The target was a septal ring lytic transglycosylase RlpA family lipoprotein from a Bacteroidota bacterium, or possibly one domain of it, with this sequence: MGSVYAQELRNTGMASTYASCDVGQPTASGEVYQSTLYTACHATLPFGTVVRVTNLRTNKSVLVTINDRFDYKTNRVIDVSNVAATELGLFENVAPLVSIEVVSTPTEETKATTPANEG

The starting design was a helical minibinder of 92 residues: GFSKEDLEIMLMVAIIVLREAKKRGEKLSLKTVKKDFKEGMREYYEINGIDEKEFKKKYENMSLKEFKKLMKMIKKEVSDEIRELFEELLNQ

The site had two main parts. Near the target's N-terminus, a helix carrying Y5, A6, E8 and L9 met binder helices 1 and 2. The target's stretch from L56 to N59, including the positively charged R57, met helix 1 and binder residues 77 to 81. The target's M14, A95 and L97 also lay against helix 1. Every structure and binding outcome here was computed, and none was measured. Each mutant was built on the best design so far, the reference, and compared with it. Edits always name binder residues.

We begin with E8D/I74F. The binder's E8, in helix 1, rested on the target's M14 and A95, while I74, in helix 4, had no lasting target contact. Predicted binding was greatly improved, and this mutant became the reference. D8 only grazed the target's M14, R57, A95 and L97, and F74 stayed out of contact. Elsewhere, the binder's V78 and I82 settled against the target's R57 and T58. The binder may have seated itself better, though the pair alone could not show which edit was responsible.

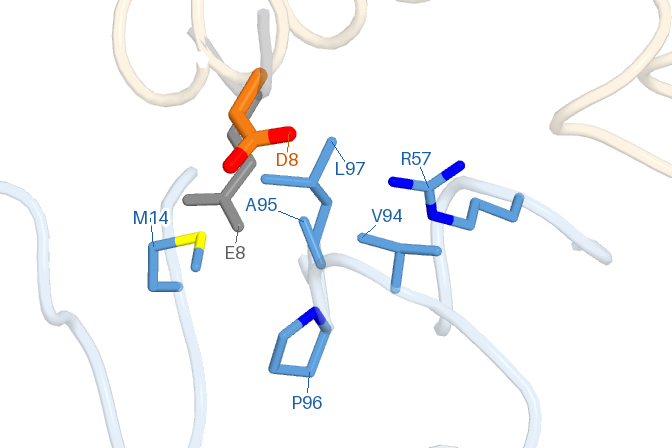
E8D near the target's M14, R57, A95 and L97, with the old side chain in gray, the new one in orange and target residues in blue. Only one of the repeated predictions is pictured each time, with dashes for its possible hydrogen bonds; the description keeps to bonds found in a majority of the models.

Next came R42G/I82N. R42, in helix 2, had no regular partner, whereas I82, in helix 5, lay against the target's R57, T58 and N59. The mutant came out behind in the prediction. N82 exchanged that packing for a hydrogen bond to the backbone of the target's L56, and the binder's E77 and V78 each lost a contact with R57. A polar amide probably replaced the hydrophobic surface poorly, though glycine could also have destabilized helix 2.

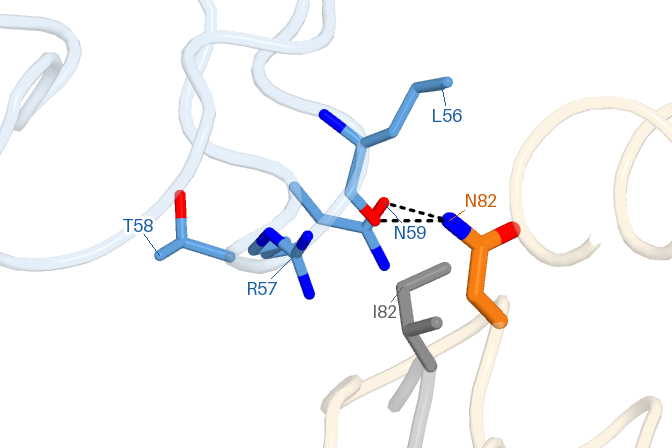
I82N beside the target's L56, R57, T58 and N59.

In D36M/E77D, the original D36 of helix 2 just brushed the target's Y5. E77, in helix 4, held the target's R57 through a salt bridge and a backbone hydrogen bond. This pair scored far below the reference. M36 packed against Y5 and D77 kept the salt bridge, but the backbone bond disappeared, as did the packing of the binder's V78 and I82 on R57. The shorter aspartate may have pulled this region out of position, although the two edits were not separated here.

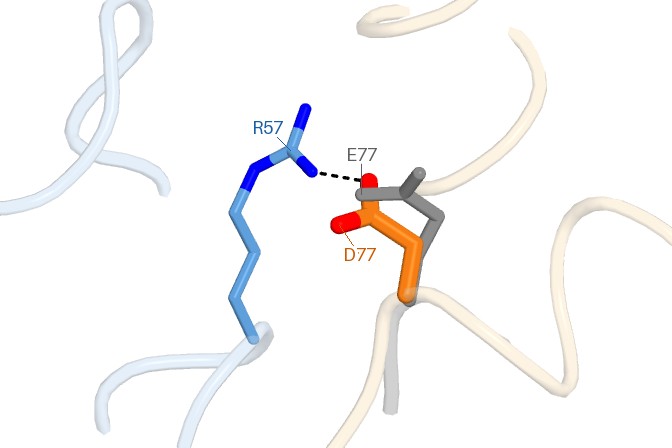
E77D and the target's R57, with the old binder laid onto the new pose.

D8E restored the original glutamate where aspartate had been skimming the target's M14, R57, A95 and L97. The edit was predicted to be harmful. The binder's E8 packed on the target's A95, while I82 lost touch with the target's T58. Since F74 remained, this isolated a preference for aspartate at position 8, perhaps because the shorter side chain let the rest of the interface settle.

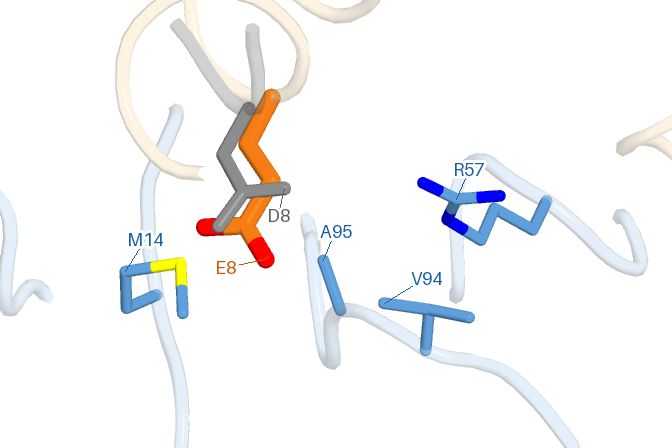
D8E near the target's M14, R57, V94 and A95.

R24M replaced a helix 1 arginine that lightly touched the target's V4 and Y5. Predicted binding was reduced. M24 found no stable partner. So small a change in contacts explained little, though arginine's charge may have suited this peripheral position.

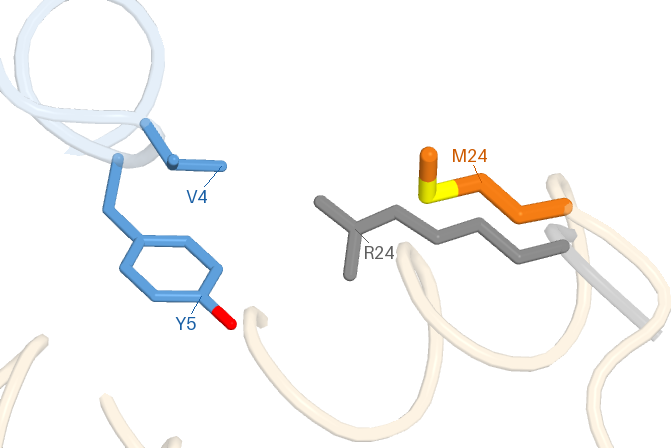
R24M near the target's V4 and Y5.

R24H/E77K changed the same arginine together with the glutamate that paired with the target's R57. The prediction put this mutant far behind. H24 made no lasting contact. K77 kept the backbone hydrogen bond but lost the salt bridge, and the binder's V78 and I82 came away from R57. Placing one positive charge beside another was a likely cause, with a possible further cost from losing R24.

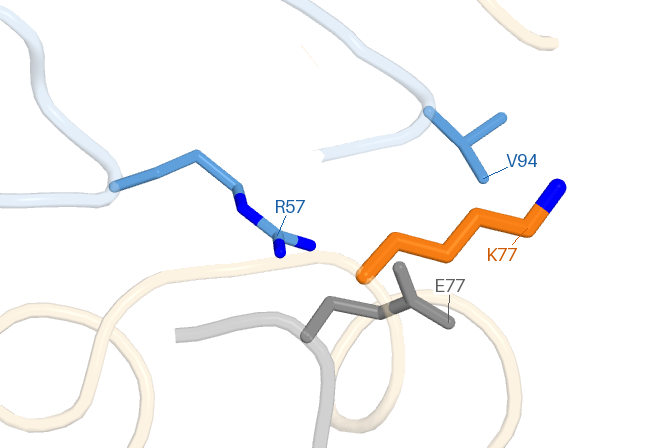
E77K beside the target's R57 and V94.

S79E altered the loop between helices 4 and 5, where serine formed a backbone-to-backbone hydrogen bond with the target's R57. It scored above the reference and took its place. E79 preserved that bond and added packing against the target's T58. Glutamate probably helped by offering a longer side chain with a negative charge near R57, although no new salt bridge appeared.

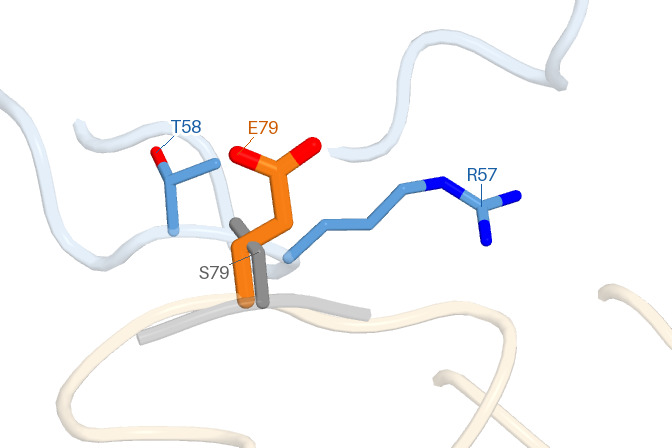
S79E beside the target's R57 and T58.

E20D/E43R brought us to the target's N-terminus. E20, in helix 1, leaned on the target's Y5 and sat near the like charge of the target's E8. E43, in helix 2, lay along target residues G2 to Y5 and hydrogen-bonded to the backbone of V4, Y5 and A6. Together the edits reduced predicted binding. D20 behaved much like E20, but R43 merely grazed the target's S3 and L9. The lost bonds were the likelier cause: a carboxylate can accept hydrogen bonds from exposed backbone NH groups at the start of a helix, and arginine's side chain cannot.

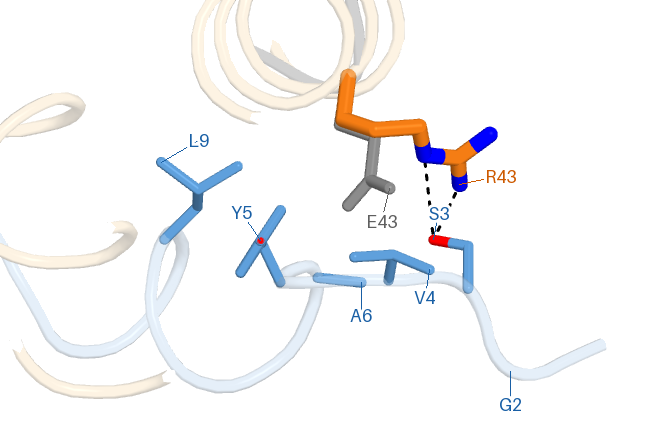
E43R beside the target's G2, S3, V4, Y5, A6 and L9.

R19M/D36V replaced two residues with only faint contacts, R19 of helix 1 with the target's T54, L56, N59 and S99, and D36 with the target's Y5. The combination was predicted to be very harmful. M19 scarcely reached N59. V36 packed on Y5, but the binder's E39 lost Y5 and E43 lost the target's V4. Valine may have disturbed its neighbors, or position 19 may have needed a polar tip. Neither hydrophobic replacement at 36 had been part of an improvement, though neither was tested alone.

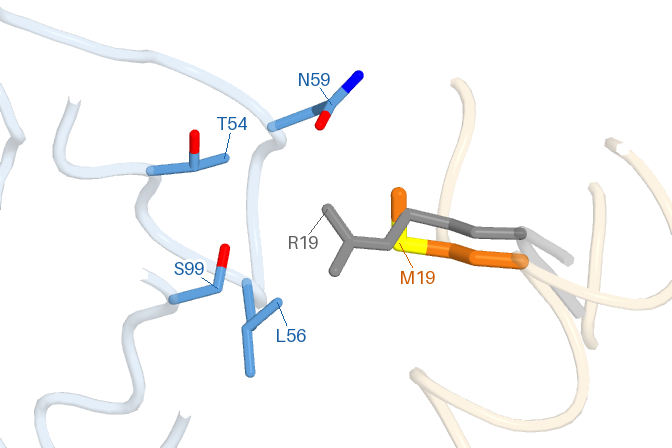
R19M near the target's T54, L56, N59 and S99.

With I15L/E39F, both old residues were in direct contact, I15 of helix 1 with the target's L56 and E39 of helix 2 with the target's Y5. The mutant fell below the reference in the prediction. L15 and F39 kept those partners, while the binder's D8 and I47 lost the target's M14 and R10, respectively. The new shapes may have shifted the fit, but the contacts singled out neither edit.

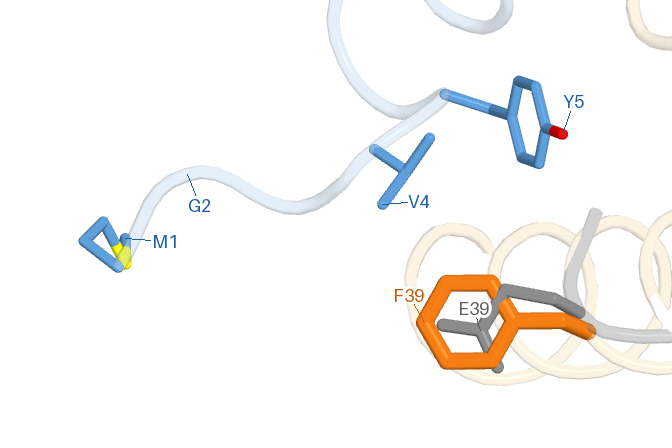
E39F near the target's M1, G2, V4 and Y5.

E77D then appeared by itself, shortening the residue that made a salt bridge and a backbone bond with the target's R57. Predicted binding was reduced. D77 lost both interactions and only brushed the target's R57 and V94. Its charge was unchanged, so the length of the side chain evidently mattered.

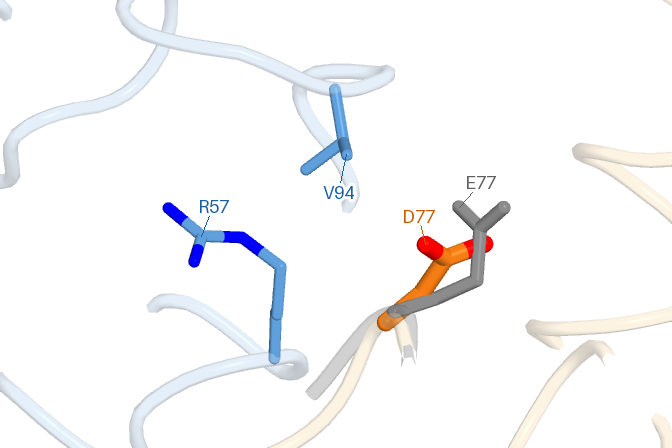
E77D near the target's R57 and V94.

E77D/E79I combined that edit with a change to E79, which bonded to the backbone of the target's R57 and rested on T58. This mutant came out far behind in the prediction. D77 lost its hold on R57 and packed on the target's V94, while I79 kept both of glutamate's contacts. The drop exceeded that for E77D alone, suggesting that position 79 benefited from glutamate's charge or flexibility as well as its packing.

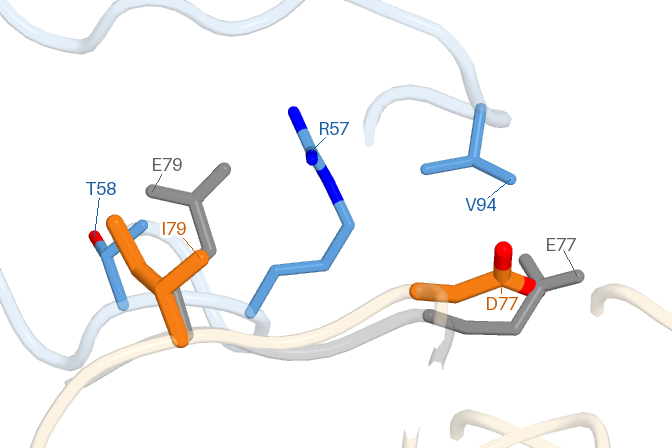
E79I and E77D near the target's R57, T58 and V94.

K34L changed a helix 2 lysine with no persistent target contact. Predicted binding was essentially unchanged, and the reference stayed. L34 made no contact either, which probably explained the tolerance.

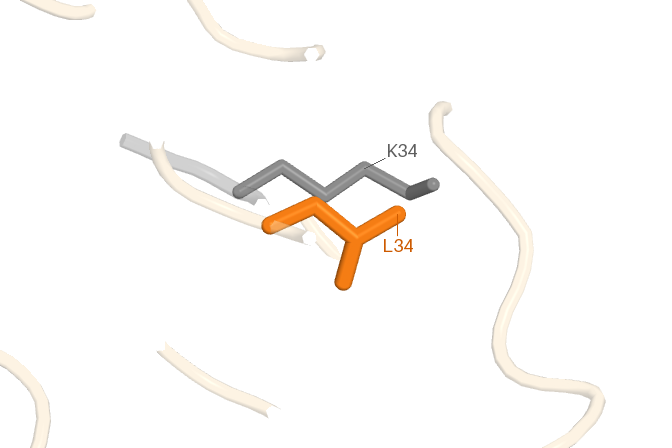
K34L, with no target residue close enough to be drawn.

L7Y/R19K/E20S/E77Q made four edits at once. L7, in helix 1, had no target partner, and R19 had its faint contacts around the target's N59. E20 lay on the target's Y5 near the target's E8, and E77 paired with the target's R57. Predicted binding was improved, and all four edits entered the reference. Y7 stayed out of contact, K19 hydrogen-bonded to N59, and S20 removed the like-charge pairing while only skimming Y5. Q77 kept the backbone bond to R57 and replaced the salt bridge with a hydrogen bond. No edit could be credited individually, but a neutral side chain of glutamate's length was apparently workable at 77.

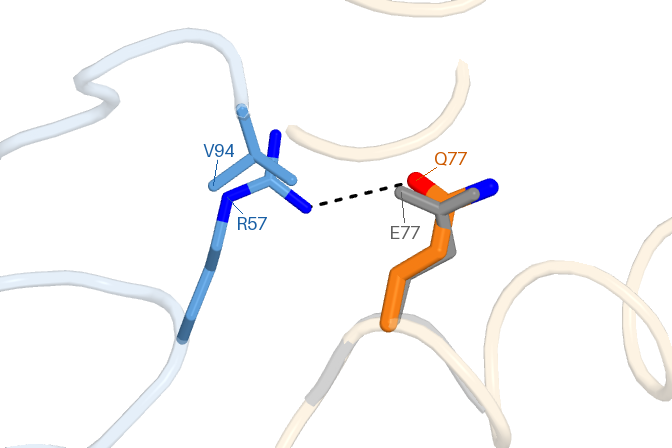
E77Q beside the target's R57 and V94.

In L11F/K19F/R42L/E79K, every old residue touched the target. L11, in helix 1, packed on its L97, K19 bonded to its N59, R42 now bonded to the backbone of its G2, and E79 engaged its R57 and T58. The mutant scored far below the reference. F11 reached both L97 and R57, but F19 and L42 lost their partners. K79 kept the backbone bond and left T58. The binder's Q77 also lost its backbone bond to R57, and E81 its bond to N59. The missing hydrogen bonds and a positive charge near R57 were plausible causes, which could not be separated.

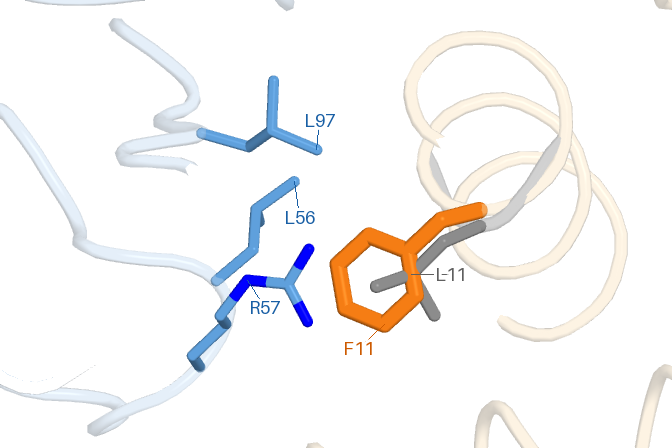
L11F near the target's L56, R57 and L97.

K57R/Q92N changed the binder's K57, in helix 3, and its C-terminal Q92, neither of which had a regular target contact. The pair was predicted to be harmless but no real help, so it was not kept. Both replacements were conservative and likewise made no lasting contact.

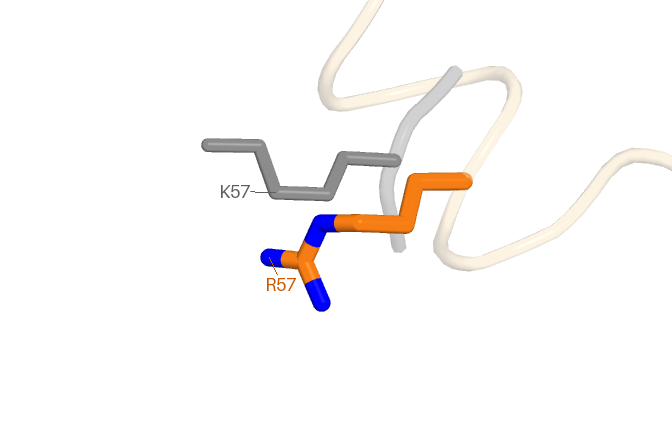
The binder's K57R, with no target residue near enough to be drawn.

The best design overall carried L7Y/E8D/R19K/E20S/I74F/E77Q/S79E. It came out far ahead of the start in the prediction, with a confidently modelled interface. Its sequence was: GFSKEDYDIMLMVAIIVLKSAKKRGEKLSLKTVKKDFKEGMREYYEINGIDEKEFKKKYENMSLKEFKKLMKMFKKQVEDEIRELFEELLNQ

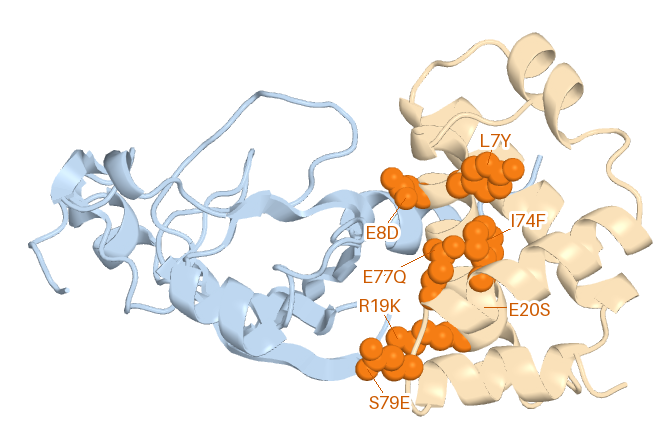
The final complex, with the target in pale blue, the binder in pale orange and side chains that differ from the start as orange spheres.

The predictions favored a binder that held both parts of the site. Around the target's R57, T58 and N59, they favored glutamate or glutamine at binder position 77, glutamate at 79, and hydrophobic packing from V78 and I82, with K19 and E81 hydrogen-bonding to N59. At the target's N-terminus, they favored the carboxylate of E43 against the backbone, with I16, V17, Y44 and I47 covering the target's helix. The binder's L11, M12 and I15 supplied hydrophobic contacts to the target's L97, T12 and L56, and aspartate was preferred to glutamate at binder position 8.

The clearest edits to avoid, each disfavored on its own in the predictions, were aspartate at 77, glutamate at 8 and methionine in place of R24. Evidence from combined edits also argued against positive charge at 43, 77 or 79, asparagine at 82, isoleucine at 79, and hydrophobic replacements at 19 or 36.